Target, the regulatory protein GemA from Moraxella: MVAKPKTKAQIERGKLIKLIHVAKRELALDDSTYREVLQNTVGKTSSKDCTMPELRKILDTLKSKGFTVTPKEPQPDVVNHNQPMLDKIGALLADGGYPWAYAKGMAKKMYNKEDLRFCNGDELRGIVAALAYNKKRKT

Starting design, a 90-residue minibinder: NNEEEFRELIDKFYGKSREKIAKRYSKRMKKAKSPEERREVRHEYRKAMLKVLRKILKKLDKKGFTSPEAKEVIEELKEWVPELEKKLKQ

Structure prediction before any mutation:
């Protein structure tokens, strides 16, 4: 399956918008200055109207104005190379109606890890498959 | 019906094997004391999983399950195969 477009795309879009709002706050931009940046960068006045490429361009512009993502306070959208697997786990949990605690329990039971953040790529991949497999148990 | 047949097949030829492989992997990773040992354990895990995935995907292809739930599981397992093959070449 080409991934679930509305769920996956909504997650990616939300992450970009959240990071842009963090950048607005970190740069101490008031609303009028922020709207001016949007207008000058992509010709729009609200991030709600922007496409994904436009959102990335806005973030690049804010980075050029001094915004940095520090390693000690990573934003949810800039975590590690396992993020695509974590996103897929989230989508599968939402589809099945399970909380994140369910995936945490799988990590402990299957791989003896206390949290998904401690799982390597092989372990996360196994959890993805287990979640897909467990969904088939519904009647 | 087709959905119950799918569950029985996937449980029998994938579910049990996956659990056994994951348990062995976890025990060996807990005992591993060096990066080299951990790489070896991961390599063996990948080989074991690839063998199981190939076997179950061949069986599932013969049966031709079409329900959305079955297709989702099959797609996830199919995507895993080339990922494992790539990592085993490294």
């Amino acid at each position: 399956m080409v991934a679930k477009p509305k769920t996956k795309a909504q997650i990616e879009r939300g992450k970009l918008i959240k990071l842009i709002h963090v950048a607005k706050r970190e740069l101490a931009l008031d609303d009028s200055t922020y709207r001016e940046v949007l207008q000058n960068t992509v010709g729009k006045t609200s991030s709600k109207d922007c496409t994904m490429p436009e959102l990335r361009k806005i973030l690049d512009t804010l980075k050029s104005k001094g915004f940095t993502v520090t390693p000690k306070e990573p934003q949810p959208d800039v975590v590690n190379h396992n993020q695509p697997m974590l996103d897929k786990i989230g989508a599968l949990l939402a589809d099945g109606g399970y909380p994140w605690a369910y995936a945490k329990g799988m990590a402990k039971k299957m791989y003896n890890k206390e949290d998904l953040r401690f799982c390597n790529g092989d372990e996360l991949r196994g959890i993805v498959a287990a979640l897909a497999y467990n969904k088939k148990r519904k009647t | 019906n087709n959905e119950e047949e799918f569950r029985e097949l996937i449980d029998k030829f994938y579910g049990k094997s996956r659990e056994k492989i994951a348990k062995r992997y976890s025990k060996r990773m807990k005992k591993a004391k060096s990066p080299e040992e951990r790489r070896e354990v991961r390599h063996e895990y990948r080989k074991a999983m690839l063998k199981v995935l190939r076997k179950i995907l061949k069986k599932l292809d013969k049966k031709g399950f079409t329900s959305p739930e079955a297709k989702e599981v099959i797609e996830e397992l199919k995507e895993w195969v080339p990922e494992l093959e790539k990592k085993l070449k490294q």

The site is a mostly helical surface toward GemA's C-terminus. Binder helix 1 lies against the target's Tyr111 and Tyr133, helix 2 meets its Asp122, and helix 3 runs along its stretch from Arg125 to Lys136. All structures and binding effects here are computed estimates that experiments would have to confirm. Each design is compared with the reference, the best so far, which is initially the starting design.

## Design 1: Arg7→Glu/Glu19→Gly

The predicted effect of Arg7→Glu/Glu19→Gly on binding is unfavorable. On binder helix 1, Arg7 grazes the target's Lys136, Arg137 and Lys138, whereas Glu7 grazes only Lys136, which gains a salt bridge from binder Glu3. Position 19 has no steady target contact either way. The contacts do not explain the loss, though glycine may destabilize the helix.

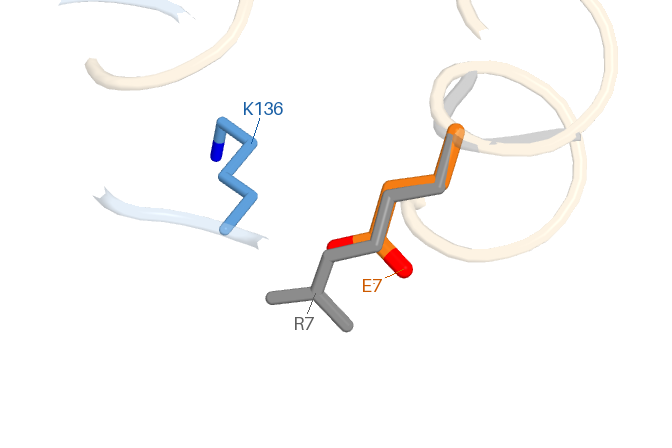
Arg7→Glu near target Lys136, with the old binder laid onto the new pose; in close-ups the old side chain is gray, the new one orange and target residues blue. Each close-up shows one of several predicted models, with close polar atoms joined by dashes; the text goes by what most predictions agree on, which may be fewer bonds.

## Design 2: Met29→Leu/Glu69→Tyr

According to the prediction, Met29→Leu/Glu69→Tyr makes the binder far worse at holding the target. In the reference, Met29 of helix 1 makes no lasting target contact, while Glu69 of helix 3 rests against the target's Lys136. The variant cannot be placed reliably. A bulky ring may suit this basic patch poorly, but the substitutions are not separated here.

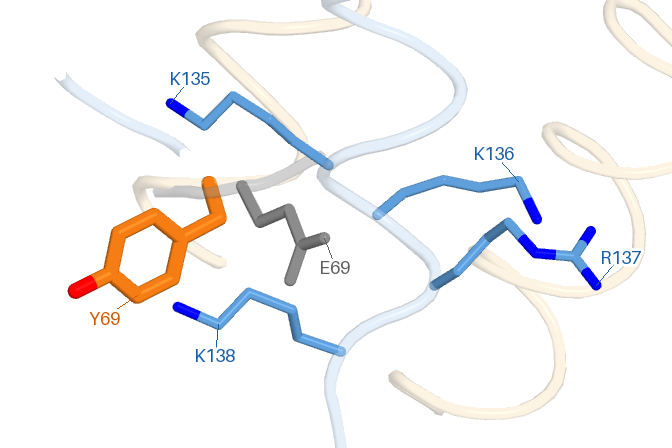
Glu69→Tyr near target Lys135 to Lys138, with the variant laid onto the earlier pose.

## Design 3: Tyr14→Ile/Tyr45→Phe

Set against the reference, Tyr14→Ile/Tyr45→Phe comes out far worse in predicted binding. Tyr14 of helix 1 lies against the target's Tyr133, and Tyr45 of helix 2 hydrogen-bonds to target Tyr111 while touching Asp122. Isoleucine removes an aromatic face and phenylalanine a hydroxyl. Either loss might explain why no dependable binding arrangement emerges.

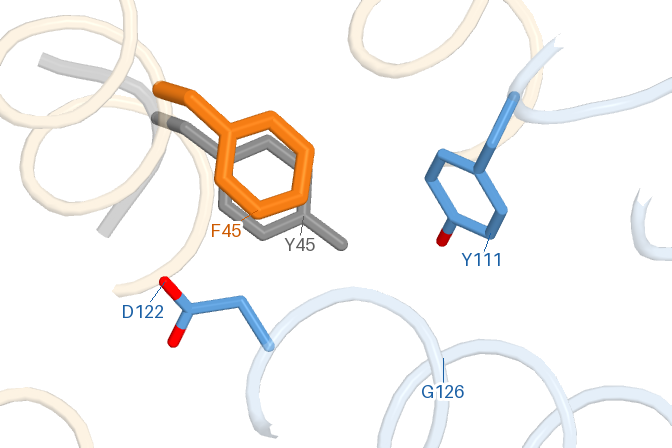
Tyr45→Phe beside target Tyr111, Asp122 and Gly126.

## Design 4: Trp80→Arg

The binder carrying Trp80→Arg greatly underperforms the reference in modelled binding. Trp80 of helix 3 covers the target's Arg125, Gly126 and Ala129, where the small glycine and alanine leave room for a broad ring. With arginine the pose is uncertain, probably because it cannot fill that space and brings positive charge near target Arg125.

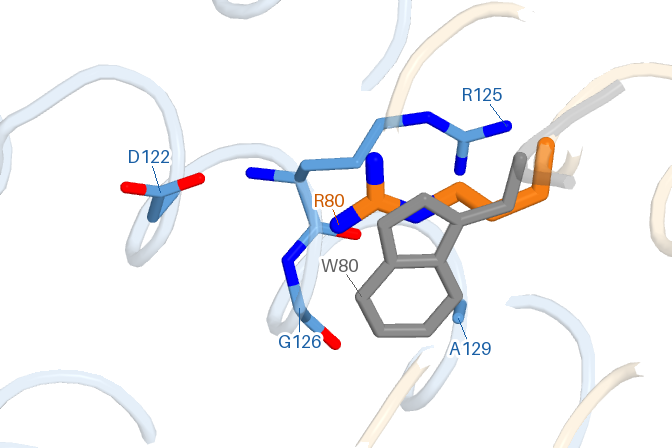
Trp80→Arg near target Asp122, Arg125, Gly126 and Ala129, with the variant laid onto the earlier pose.

## Design 5: Glu69→Gln/Glu76→Asp

The Glu69→Gln/Glu76→Asp variant is expected to bind less strongly than the reference. On helix 3, Gln69 loses touch with the target's Lys136. Glu76 forms salt bridges with target Lys88 and Arg125 and touches Ala132, but the shorter Asp76 keeps only the Arg125 bridge. The binder shifts, its Asp11 no longer packs against target Tyr133, and its Arg42 leaves target Asn120 and Asp122. Either substitution could be responsible.

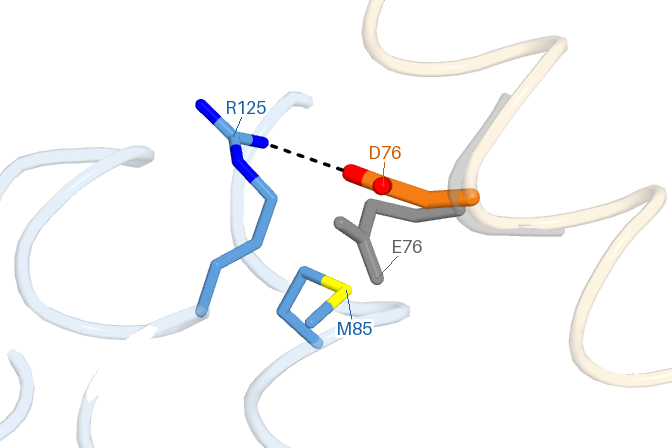
Glu76→Asp near target Met85 and Arg125, with the old binder laid onto the new pose.

## Design 6: Glu72→Leu

Glu72→Leu versus the reference: far weaker predicted binding. Glu72 of helix 3 forms a salt bridge with the target's Lys135, although it also lies near the like-charged Asp95. Leucine removes both attraction and repulsion, and the binder finds no convincing placement. The bridge, or at least a polar group between these charges, seems worth the repulsion.

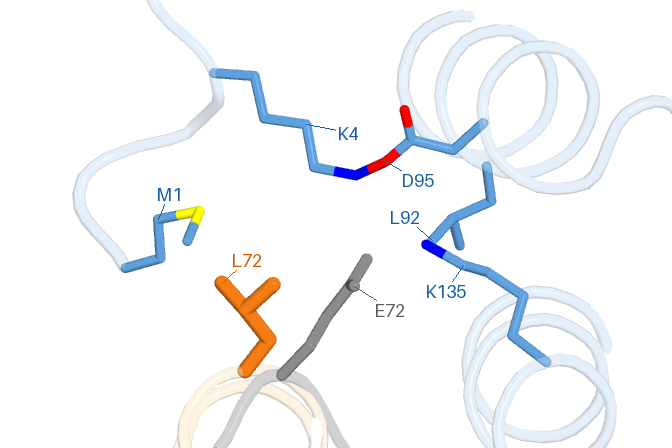
Glu72→Leu near target Leu92, Asp95 and Lys135, with the variant laid onto the earlier pose.

## Design 7: Glu76→Ile/Glu83→Asp

The computed effect of Glu76→Ile/Glu83→Asp on binding is favorable, and this design becomes the reference. On helix 3, Ile76 gives up glutamate's salt bridges and packs against the target's Lys88, Val128 and Ala129. Asp83 retains the bridge to target Arg125, though it sits near the like-charged Asp122. The pose shifts, and binder Arg42 lets go of target Asn120 and Asp122. Nonpolar packing at 76 plausibly outweighs these losses, but neither substitution is tested alone.

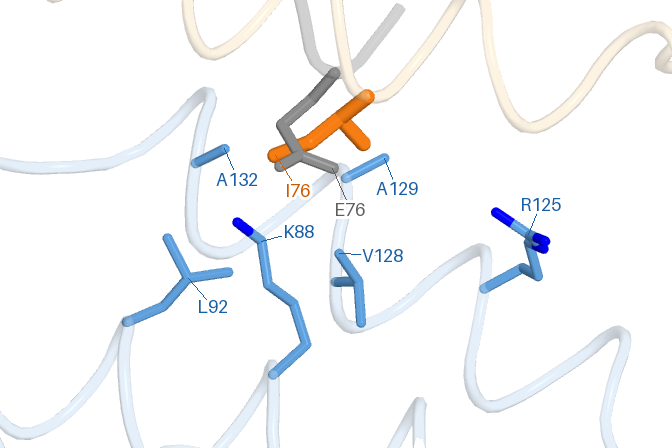
Glu76→Ile among target Lys88, Leu92, Arg125, Val128, Ala129 and Ala132.

## Design 8: Ile10→Met

Ile10→Met is predicted to make the binder better at holding the target, so it is carried into the new reference. Both side chains pack against the target's Tyr133 from helix 1, but the longer, flexible methionine may fit the ring more closely. Elsewhere, binder Tyr14 regains Tyr133, binder Tyr45 packs against target Tyr111, and binder Glu69 forms a salt bridge with target Arg137.

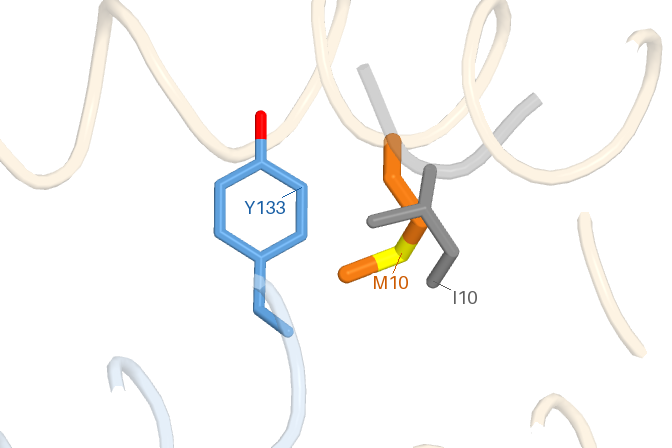
Ile10→Met beside target Tyr133.

## Design 9: Glu69→Trp

Compared with the reference, Glu69→Trp is far worse in computed binding. Tryptophan cannot reproduce the salt bridge between binder Glu69 and the target's Arg137, and the variant has no trustworthy pose. This substitution stands alone, so the cost belongs to position 69, where a large, uncharged ring seems ill suited to the basic surroundings.

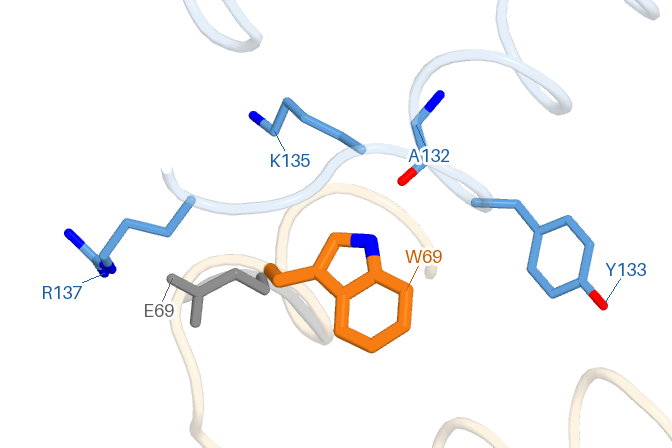
Glu69→Trp near target Ala132, Tyr133, Lys135 and Arg137, with the variant laid onto the earlier pose.

## Design 10: Arg46→Glu

With Arg46→Glu, the binder falls far behind the reference in predicted binding. Arg46 of helix 2 lies against the target's Asp122 and forms a salt bridge with it. Reversing the charge would turn that attraction into repulsion, a likely reason the modelled complex becomes unreliable.

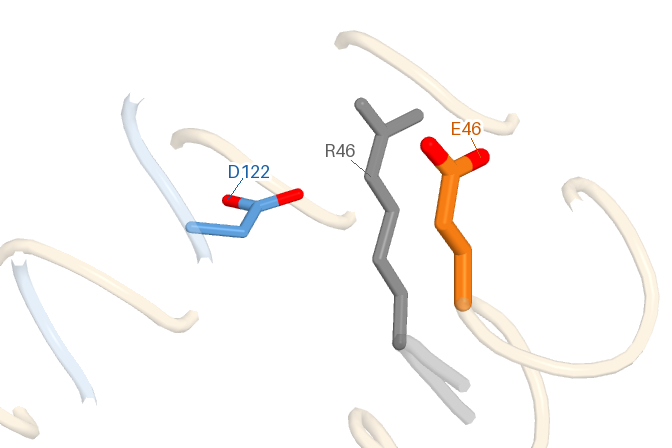
Arg46→Glu beside target Asp122.

## Design 11: Arg7→Glu/Glu69→Trp

The Arg7→Glu/Glu69→Trp variant is expected to bind much less strongly than the reference. Binder Arg7 now hydrogen-bonds to the backbone of target Tyr133 and Lys135, whereas Glu7 only brushes Tyr133 and Arg137. Trp69 hydrogen-bonds to the target's Ala132 backbone and packs against Tyr133, Lys136 and Arg137. Binder Asp11 and Glu79 gain salt bridges, but binder Tyr14 leaves target Tyr133 and binder Ile76 leaves target Lys88. Given design 9, tryptophan is the likelier cause, despite its new contacts.

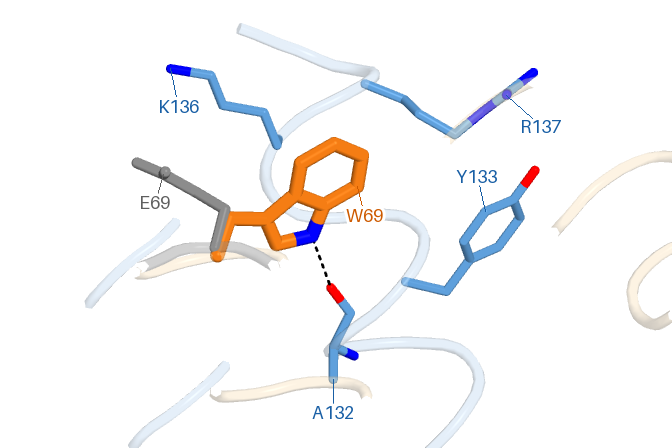
Glu69→Trp among target Ala132, Tyr133, Lys136 and Arg137.

## Design 12: Tyr25→Phe/Lys30→Ser

Tyr25→Phe/Lys30→Ser against the reference: much weaker modelled binding. On helix 1, Tyr25 packs against the target's Tyr111 and Glu123 and hydrogen-bonds to Asn120 and Glu123, while Lys30 merely skims target Asn112. The variant's placement is uncertain. Losing the tyrosine hydroxyl is the more plausible cause, although Ser30 may contribute.

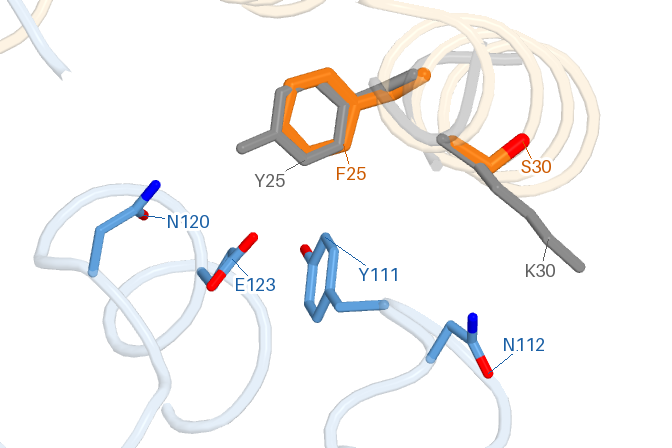
Tyr25→Phe/Lys30→Ser near target Tyr111, Asn112, Asn120 and Glu123, with the variant laid onto the earlier pose.

## Design 13: Ser26→Thr/Glu69→Trp

The predicted effect of Ser26→Thr/Glu69→Trp on binding is strongly unfavorable. Ser26 of helix 1 hydrogen-bonds to the target's Met110 backbone and touches Tyr111, while binder Glu69 pairs with target Arg137. No credible pose emerges for the variant. Trp69 alone already has this effect, so the result says little about threonine.

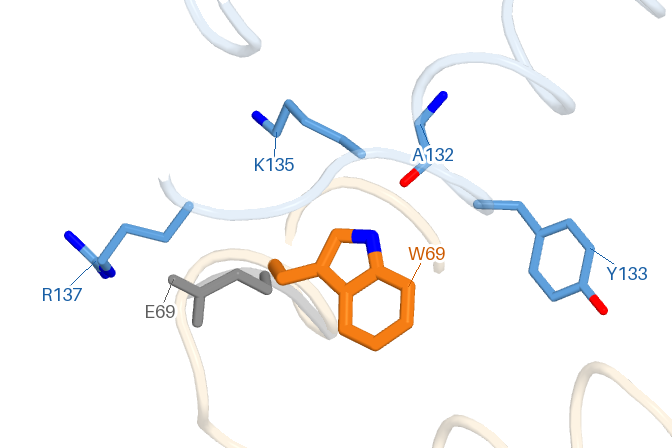
Glu69→Trp near target Ala132, Tyr133, Lys135 and Arg137, with the variant laid onto the earlier pose.

## Design 14: Arg39→Glu/Glu69→Gln

By the prediction, Arg39→Glu/Glu69→Gln leaves the binder far worse at holding the target. Arg39 of helix 2 only grazes the target's Pro74, and Glu39 has no steady partner. The binder adopts a different pose, with Gln69 against target His81 instead of near Arg137. Glutamine is about the size of glutamate, which hints that charge matters at 69, but it has appeared only alongside another substitution.

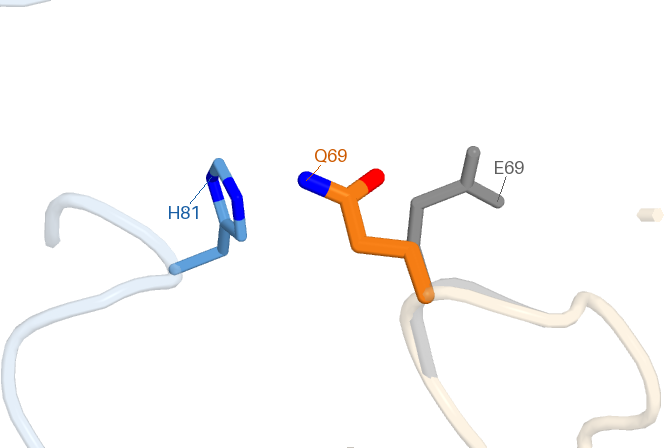
Glu69→Gln near target His81, with the old binder laid onto the new pose.

## Design 15: Ser26→Thr

Set beside the reference, Ser26→Thr is about equivalent in predicted binding, and it is not carried forward. Threonine also has a hydroxyl, and it preserves both the hydrogen bond to the target's Met110 backbone and the packing against Tyr111. This supports blaming Trp69 in design 13. Binder Glu69 loses its bridge to target Arg137 without evident cost, so that particular pairing seems dispensable.

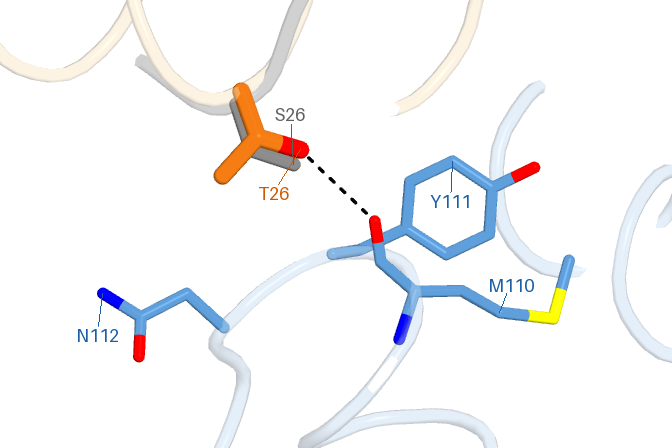
Ser26→Thr beside target Met110, Tyr111 and Asn112.

## Design 16: Arg7→Glu/Gly15→Val

The binder carrying Arg7→Glu/Gly15→Val outperforms the reference in modelled binding and replaces it. On helix 1, Val15 packs against the target's Tyr133, which glycine hardly reaches. Glu7 makes a backbone hydrogen bond with Tyr133 and packs against it and target Arg137. Binder Phe6 settles against target Tyr133 and Lys136, and binder Glu3 pairs with Lys136, while binder Tyr14 leaves Tyr133 and the Glu69 bridge to Arg137 lapses. Glu7 also appears in two designs predicted to be weaker, so valine is an appealing explanation, but it is never isolated.

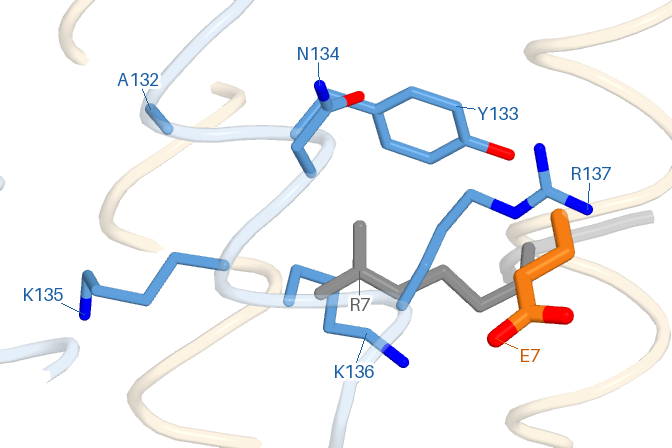
Arg7→Glu beside the target stretch from Ala132 to Arg137.

## Design 17: Met29→Leu/Lys59→Glu

The Met29→Leu/Lys59→Glu variant is expected to bind about as strongly as the reference, which stays unchanged. Leu29 just brushes the target's Thr68, against which binder Arg38 now packs. Position 59 of helix 2 has no steady target contact with either charge. These peripheral positions seem tolerant, which points to Tyr69 as the trouble in design 2.

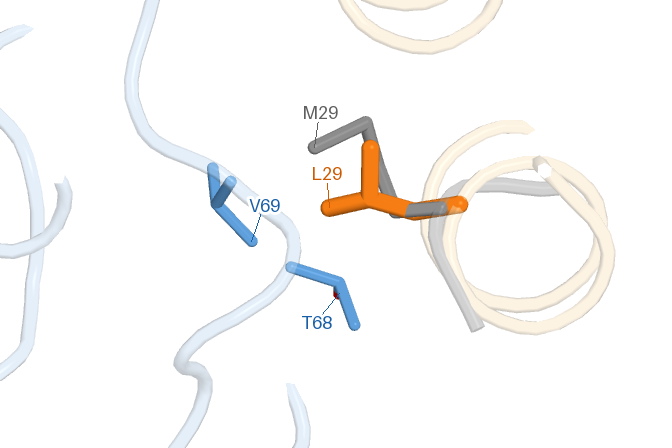
Met29→Leu near target Thr68 and Val69, with the old binder laid onto the new pose.

## Design 18: Phe6→Met/Glu72→Pro

Phe6→Met/Glu72→Pro versus the reference: far weaker computed binding. Met6 loses phenylalanine's packing against the target's Tyr133 and Lys136. Pro72 loses the bridge to target Lys135 and may distort helix 3. Binder Glu3, Glu7 and Glu69 also lose contacts with target Lys136 or Arg137, and new packing by binder Arg18 and Ala22 does not compensate. The result echoes design 6, though both substitutions may contribute.

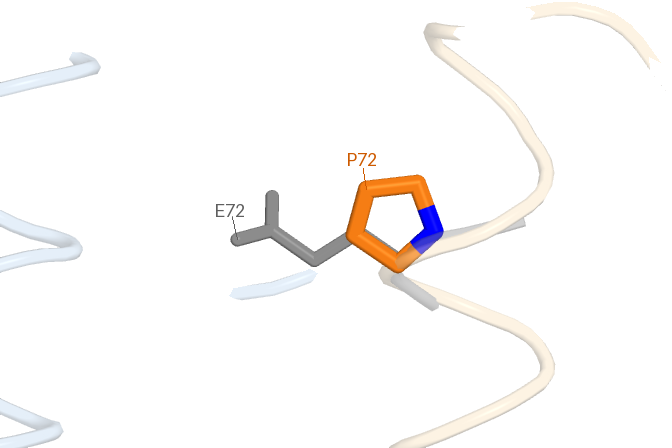
Glu72→Pro, with the old binder laid onto the new pose and no target residue close enough to draw.

## What GemA wants from a binder

The best design is design 16, which carries Arg7→Glu/Ile10→Met/Gly15→Val/Glu76→Ile/Glu83→Asp. It is predicted to bind far better than the starting design, with a confidently modelled interface.

Final sequence: NNEEEFEELMDKFYVKSREKIAKRYSKRMKKAKSPEERREVRHEYRKAMLKVLRKILKKLDKKGFTSPEAKEVIEILKEWVPDLEKKLKQ

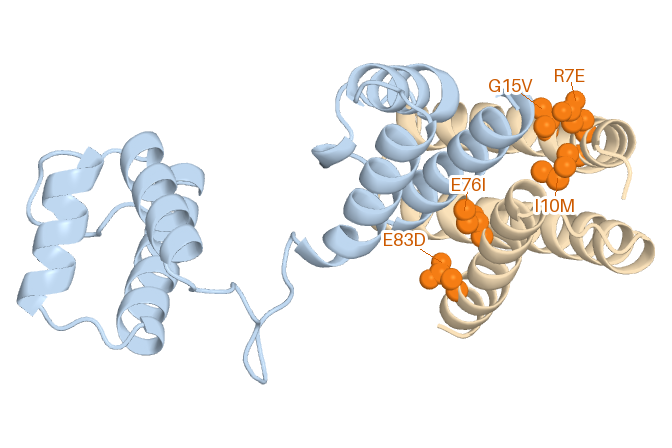
The final complex, with the target pale blue, the binder pale orange and side chains that differ from the start as orange spheres.

The predictions favor nonpolar cover in two places. Binder Phe6, Met10 and Val15 gather around the target's Tyr133, while binder Ile76 and Trp80 cover the patch formed by target Gly126, Val128 and Ala129. Of these, only Met10 and Trp80 are supported by single substitutions.

Around the target's Tyr111, the predictions favor hydroxyl-bearing side chains: serine or threonine at binder position 26 and, on evidence from paired substitutions, tyrosines at 25 and 45. They also favor complementary charges, with binder Arg46 facing target Asp122, binder Glu72 facing target Lys135, and an acid at 83 beside target Arg125. Every design that replaces binder Glu69, near the target's Lys136 and Arg137, has weaker predicted binding, even though no single salt bridge there appears essential.

The changes to avoid, by these predictions, are a bulky ring at binder position 69, loss of the acid at 72, charge reversal at 46 and arginine in place of Trp80.